# Mutating a minibinder against a bacterial MoaD/ThiS family protein

The target is a bacterial MoaD/ThiS family protein.

Target sequence: MSVSIHIPTALRPYADRQATVEAEGGDVAELLQHLVQSHPQLRPHLFTADGQLRSFVNVYVNDEDIRYTGSERTPVKPSDTLSIIPSIAGGCCAGRCCGSHRL

Starting binder sequence: SMYARREARRLAYRIAEELRRGEYESALRNAEELLEILRRNSDEELTDLFLRSFIEAVKDPSEENIEFFLSELIGIIKEVFPNQ

The two are predicted to dock like this:
């Protein structure tokens, strides 16, 4: 069973220009590992040399930031969609554009 | 070194604005200056990430890509100069 991962436009050159990539895994950590194994050029944009997710990269399962649901151990189902979203990108849904114009 | 973080942030926002306006020669000069600041204060991994991201933003300077580039750059600066 695979889960759809939405790729932001800026990262699509590293994912064969796909807006959505299918990956296998039961939680966010497994999905991201499968993603970067399939597309190695994504790794330095998503992870530090220590293997930690970069602080300016946010991951959402459906419409909820995983920092509030269990971080990389957040379980996922095939009906879910994972989104990789930069922290100051123009997404307004989490209330971020209501706070400040500068980050 | 404290003023280097402030200068790096100023350059980051300047570069993004110049890309939005299509001022690529000026953006390149400011990117070279920022690269020098980062090289003096960080390793090759972060400077290579900056360079790759800048090149992609120049190749496709849409608003979304410029915002992503700026987001990455501010994050890189925070990793290089962790004191806010």
């Amino acid at each position: 069973m695979s889960v759809s991962i939405h790729i932001p436009t800026a990262l699509r050159p590293y994912a064969d220009r796909q807006a959505t990539v299918e990956a296998e895994g039961g939680d966010v950590a497994e999905l991201l590992q499968h993603l970067v194994q399939s597309h190695p050029q994504l790794r330095p944009h998503l992870f530090t040399a220590d293997g930690q997710l970069r602080s300016f990269v946010n991951v959402y399962v459906n419409d909820e930031d995983i920092r509030y649901t269990g971080s990389e151990r957040t379980p996922v189902k095939p009906s879910d969609t994972l989104s990789i979203i930069p922290s100051i990108a123009g997404g307004c849904c989490a209330g971020r554009c209501c706070g400040s114009h500068r980050l | 070194s404290m003023y280097a973080r402030r200068e790096a942030r100023r350059l980051a926002y300047r570069i993004a604005e110049e890309l939005r306006r299509g001022e690529y020669e000026s953006a390149l000069r400011n990117a070279e200056e920022l690269l020098e600041i980062l090289r003096r204060n960080s390793d090759e991994e972060l400077t290579d990430l900056f360079l790759r991201s800048f090149i992609e933003a120049v190749k496709d300077p849409s608003e979304e890509n410029i915002e992503f580039f700026l987001s990455e750059l501010i994050g890189i600066i925070k990793e290089v100069f962790p004191n806010q």

All structures and binding effects described here are computed predictions, not experimental measurements.

1. Phe68Ser changes a residue in binder helix 4 whose contacts are unknown, because the starting design cannot be placed reliably on the target. The variant scores below the start. Its placement is also uncertain, so contacts cannot explain the result.

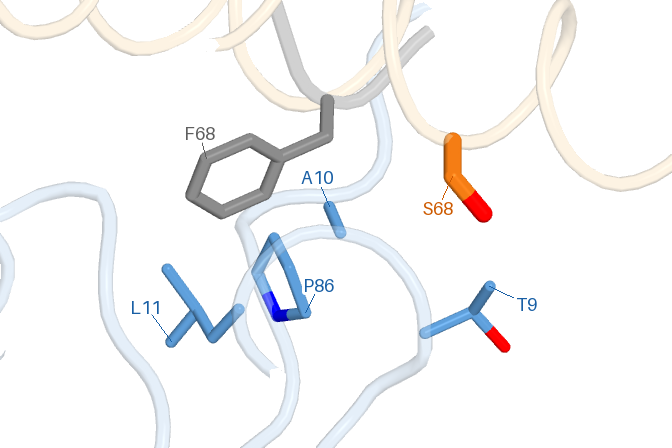
Phe68Ser near target Thr9, Ala10, Leu11 and Pro86, with the old side chain gray, the new one orange and target residues blue. Each close-up shows one of several predicted models, with close polar atoms joined by dashes; only those that persist from model to model count as bonds in the text.

2. Ser71Ala alters another helix 4 residue of the starting design, again with no assignable contacts. The modelled interface improves, and the mutation is kept. The binder now takes a defined position, with Ala71 against target Ser87 and Ile88. A small nonpolar group probably suits this spot better than a hydroxyl.

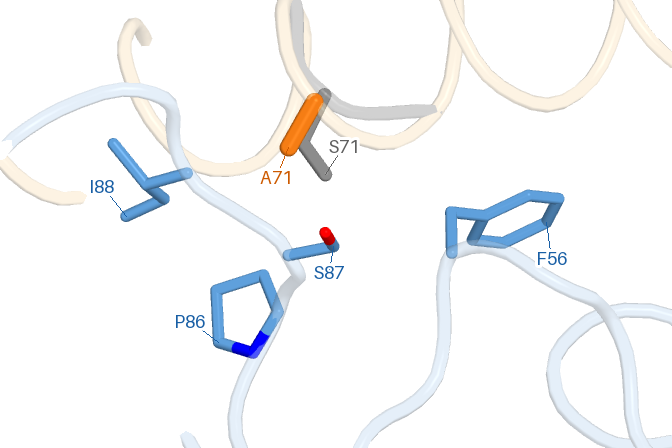
Ser71Ala with target Phe56, Pro86, Ser87 and Ile88.

3. Gly75Trp replaces a helix 4 glycine that grazes target Ser55 and Phe56. The variant scores far below the best design so far. It has no reliable placement, which suggests there is too little room for a large ring.

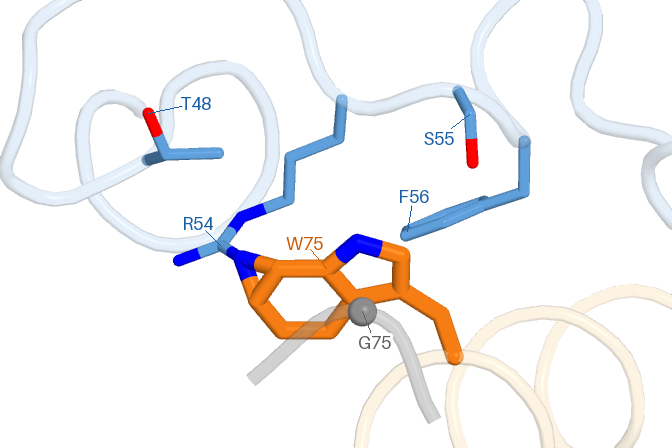
Gly75Trp with target Arg54, Ser55 and Phe56.

4. Glu45Asp/Phe68Leu changes two contact residues. Glu45, in helix 3, touches target Ala49 and forms a salt bridge with Arg54, while binder Phe68 rests against target Pro8, Ala10, Leu11 and Pro86. The pair is computed to be unfavorable, and the binding mode becomes uncertain. Either smaller side chain may fall short of its partners.

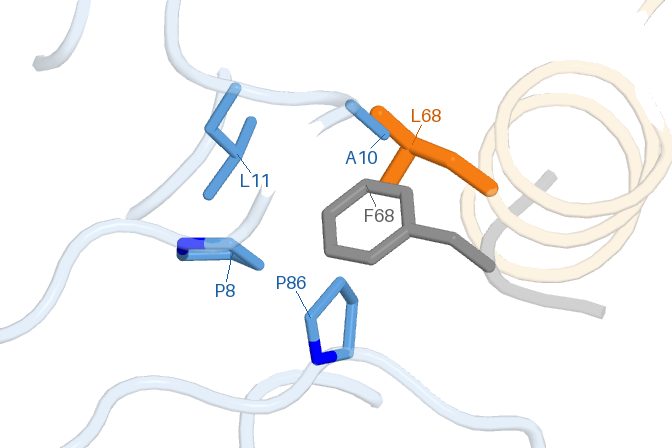
Phe68Leu with target Pro8, Ala10, Leu11 and Pro86.

5. Glu45Lys/Leu49Ala reverses the charge paired with target Arg54 and trims a helix 3 leucine that lies against target His45 and Arg54. The modelled interface deteriorates, leaving no dependable placement. Charge repulsion, lost packing or both could be responsible.

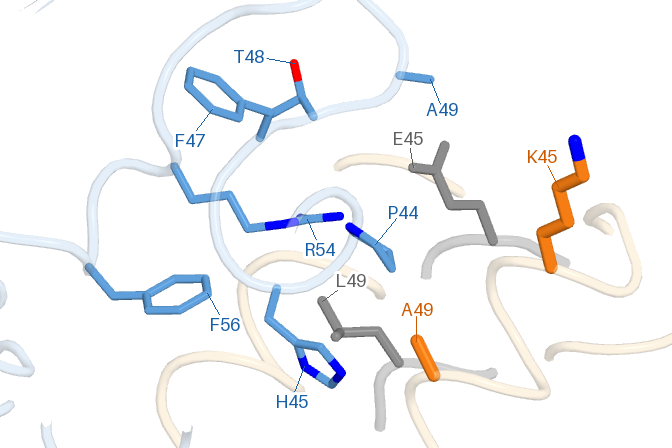
Glu45Lys/Leu49Ala with target Pro44, His45, Ala49 and Arg54.

6. Glu56Tyr/Glu67Ala removes two binder acids: Glu56 in helix 3 brushes target Pro13 and Tyr14, and Glu67 in helix 4 has no stable contact. The variant scores below the best design so far. Tyr56 does settle against target Ala10 and Pro13, so the contacts offer no clear reason.

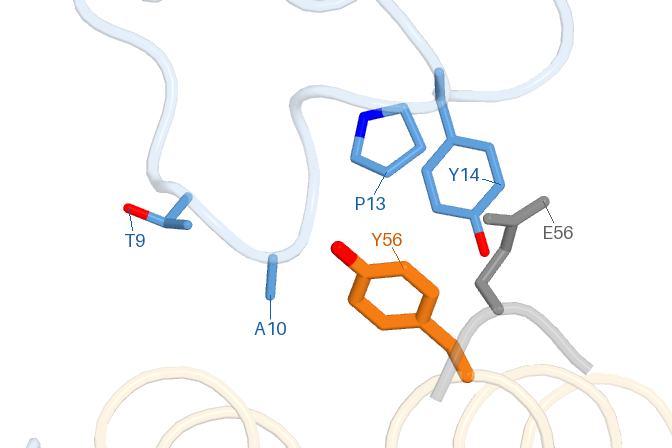
Glu56Tyr with target Ala10, Pro13 and Tyr14.

7. Arg5Lys/Phe68Trp changes a noncontacting helix 1 residue and enlarges the ring facing target Pro8, Ala10, Leu11 and Pro86. The modelled interface improves, and both mutations carry forward. Trp68 keeps those partners and adds target Phe56, Val57, Ile84 and Ile85, although binder Ala71 loses target Ser87. The indole plausibly fills this hydrophobic patch more completely, but its effect is not separated from that of Lys5.

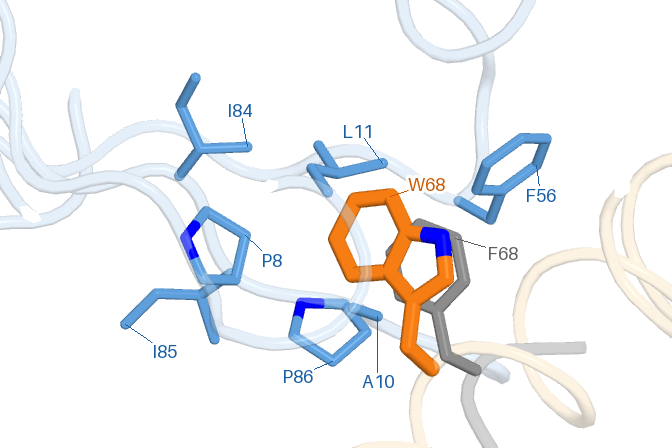
Phe68Trp with target Pro8, Leu11, Phe56, Ile84 and Pro86.

8. Ala71Leu/Glu72Ser alters neighbors in helix 4. Ala71 touches target Pro86, while Glu72 hydrogen-bonds to target His45 and lies against Phe56. The combination is computed to be strongly unfavorable, and the binder's position becomes uncertain. Crowding by leucine and loss of the hydrogen bond are both plausible causes.

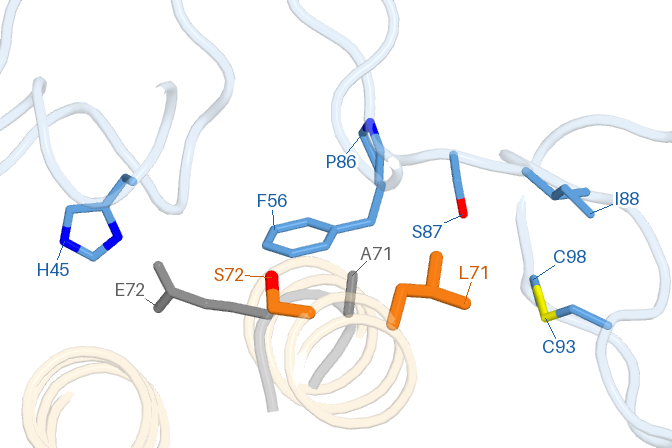
Ala71Leu/Glu72Ser with target His45, Phe56, Pro86 and Ile88.

9. Leu46Glu/Gly75Tyr changes two residues with only glancing contacts, Leu46 in helix 3 with target Arg54, and Gly75 with target Ser55 and Phe56. The modelled interface deteriorates sharply. Glu46 finds no lasting partner, Tyr75 leans on target Arg54 and Phe56, and binder Glu79 loses its salt bridge to Arg54. The ring may be disrupting that charge pair.

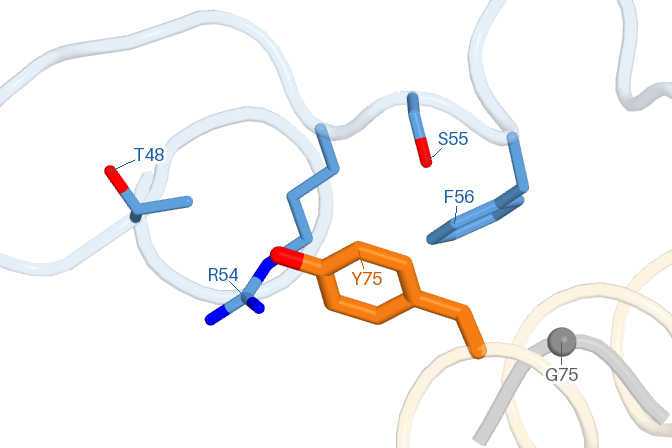
Gly75Tyr with target Arg54, Ser55 and Phe56.

10. Asp60Glu/Gly75Arg lengthens a loop residue that grazes target Thr9 and replaces the glycine beside target Ser55 and Phe56. The variant scores far below the best design so far and cannot be placed reliably. Excess bulk at binder position 75 would fit all three substitutions there, though Glu60 may contribute.

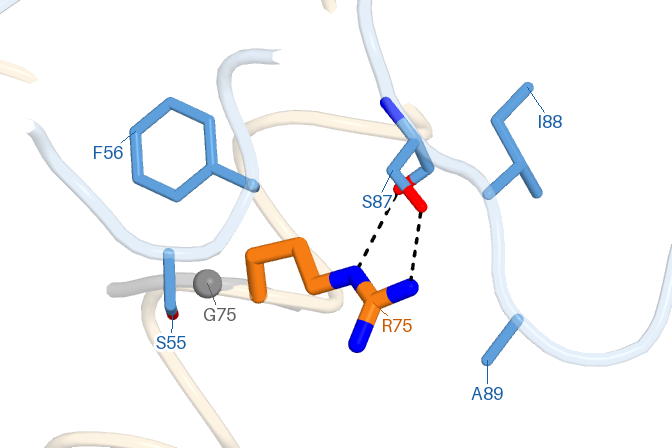
Gly75Arg with target Ser55, Phe56 and Ile88.

11. Val80Ala shrinks a helix 4 residue that has no stable target contact. The mutation is computed to be favorable and is kept. Ala80 likewise stays off the target, and binder Ala71 loses target Pro86, so the contacts do not explain the gain.

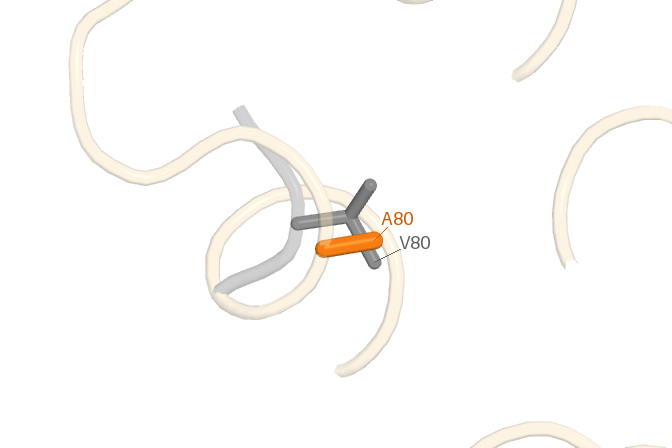
Val80Ala, with no target residue close enough to draw.

12. Arg9Glu/Asp43Pro changes a helix 1 residue and a loop residue, neither in regular contact with the target. The variant scores above the best design so far and replaces it. Neither new residue engages the target, but binder Ala71 regains target Pro86. An indirect effect, such as loop stiffening or altered charge balance, is possible.

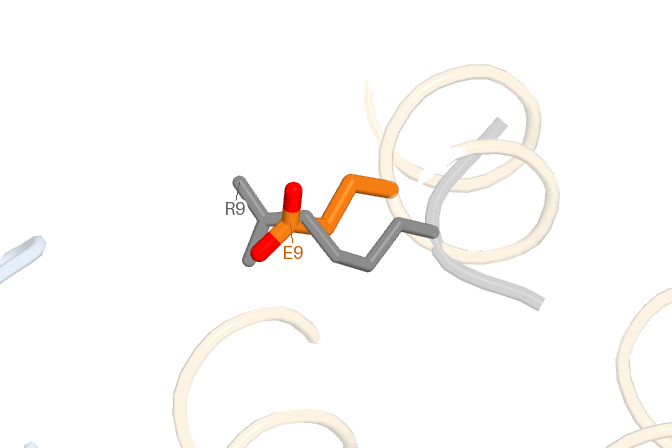
Arg9Glu, with no target residue close enough to draw.

13. Tyr13Trp/Arg52Trp puts tryptophans in helices 1 and 3. Binder Tyr13 brushes target Ile88, while Arg52 lies against target Tyr14 and Gln41 and hydrogen-bonds to His45 and the Gln41 backbone. The modelled interface deteriorates sharply. Trp13 reaches target Ile88, Arg96 and Cys97, but Trp52 only grazes target Tyr14. Losing arginine's hydrogen bonds probably outweighs the added packing.

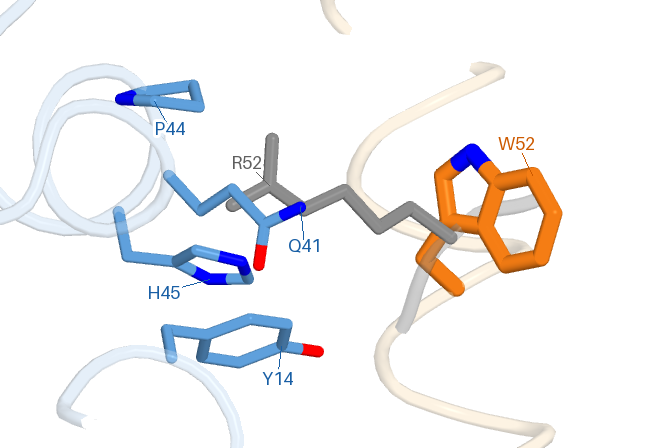
Arg52Trp with target Tyr14, Gln41, Pro44 and His45.

14. Ala71Ile enlarges the binder side chain touching target Pro86. It is computed to be strongly unfavorable. Ile71 contacts target Pro86 and Ile88, and binder Glu56 gains target Tyr14. However, Trp68 loses target Phe56 and Ile84, and binder Leu70 loses target Ile88. The branched side chain seems to prop helix 4 away from its other partners.

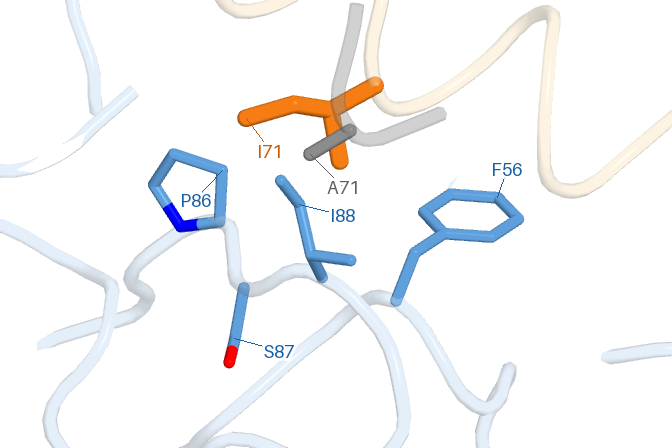
Ala71Ile with target Phe56, Pro86, Ser87 and Ile88.

15. Trp68Phe/Ala80Val restores two starting residues. Trp68 touches target Pro8, Ala10, Leu11, Phe56, Val57, Ile84 and Pro86, while Ala80 has no lasting contact. The variant scores far below the best design so far. Phe68 retains only target Ala10, Leu11 and Pro86, Val80 stays off the target, and binder Ala71 shifts from target Pro86 to Ser87 and Ile88. Poorer filling of the patch is a likely cause, but the helpful Val80Ala is also undone.

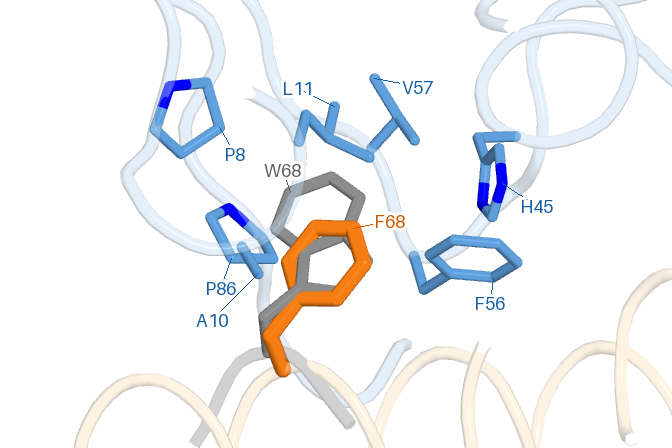
Trp68Phe with target Pro8, Leu11, Phe56, Val57 and Pro86.

16. Glu18Asn/Ala57Val changes residues in helices 1 and 3 that lack stable target contacts. The modelled interface improves, and both mutations are kept. Neither new residue engages the target, and binder Ala71 loses target Pro86, leaving the gain unexplained.

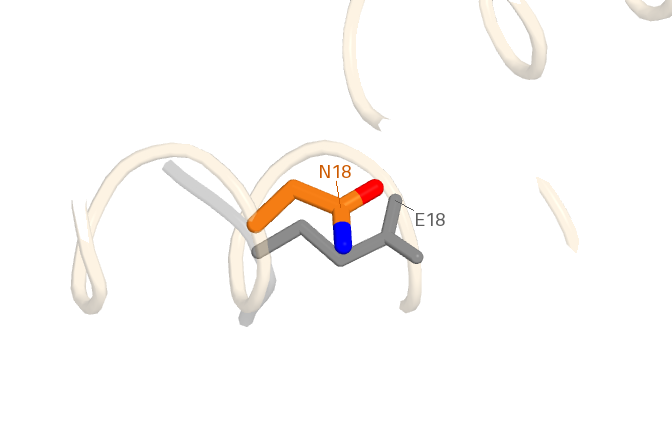
Glu18Asn, with no target residue close enough to draw.

17. Glu45Leu/Ser53Leu replaces the acid paired with target Arg54 and a helix 3 serine that brushes target Tyr14 and His45. The pair is computed to be strongly unfavorable. Leu45 merely grazes target Ala49, and Leu53 has no lasting contact. Helix 4 gains packing against target His45, Pro86 and Ile88, but binder Leu49 loses target His45 and Arg52 loses target Gln41. The missing salt bridge may loosen helix 3, although Leu53 could also disturb it.

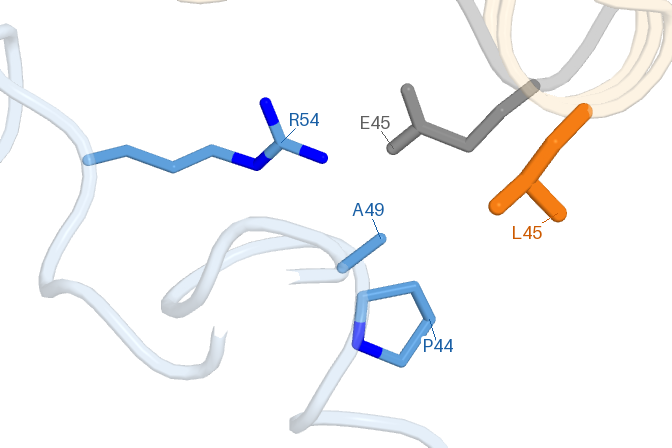
Glu45Leu with target Pro44, Ala49 and Arg54.

The best design overall is variant 16, which carries Arg5Lys/Arg9Glu/Glu18Asn/Asp43Pro/Ala57Val/Phe68Trp/Ser71Ala/Val80Ala. It scores far above the start, and its interface is predicted with confidence.

Final binder sequence: SMYAKREAERLAYRIAENLRRGEYESALRNAEELLEILRRNSPEELTDLFLRSFIEVVKDPSEENIEWFLAELIGIIKEAFPNQ

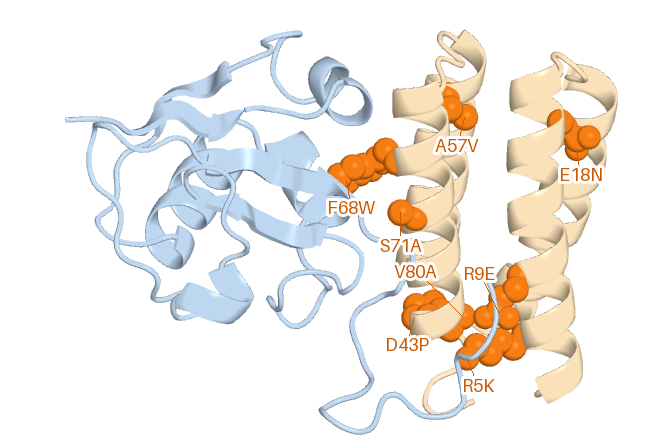
The final complex, with the target pale blue, the binder pale orange and side chains that differ from the start as orange spheres.

The predictions favor a binder that meets this target through helices 3 and 4. In helix 4, they favor tryptophan at position 68 for the hydrophobic patch around target Leu11, Phe56 and Pro86, with alanine at binder position 71 and glycine at 75. Binder Leu70 and Ala71 rest against target Ile88. Polar binder residues flank this core: Glu64 and Asn65 hydrogen-bond to target Thr9, Glu72 to target His45, and Glu79 pairs with target Arg54. Binder positions 64, 65, 70 and 79 are never mutated, so their roles rest on the modelled structure.

In helix 3, the predictions favor keeping Glu45 opposite target Arg54, nonpolar Leu49 against target Pro44 and His45, and Arg52 hydrogen-bonded to target Gln41 and His45, although each is tested only in paired mutations. They argue against bulk at binder positions 71 and 75, a smaller side chain at 68, and trading the charged residues at 45 and 52 for hydrophobic ones.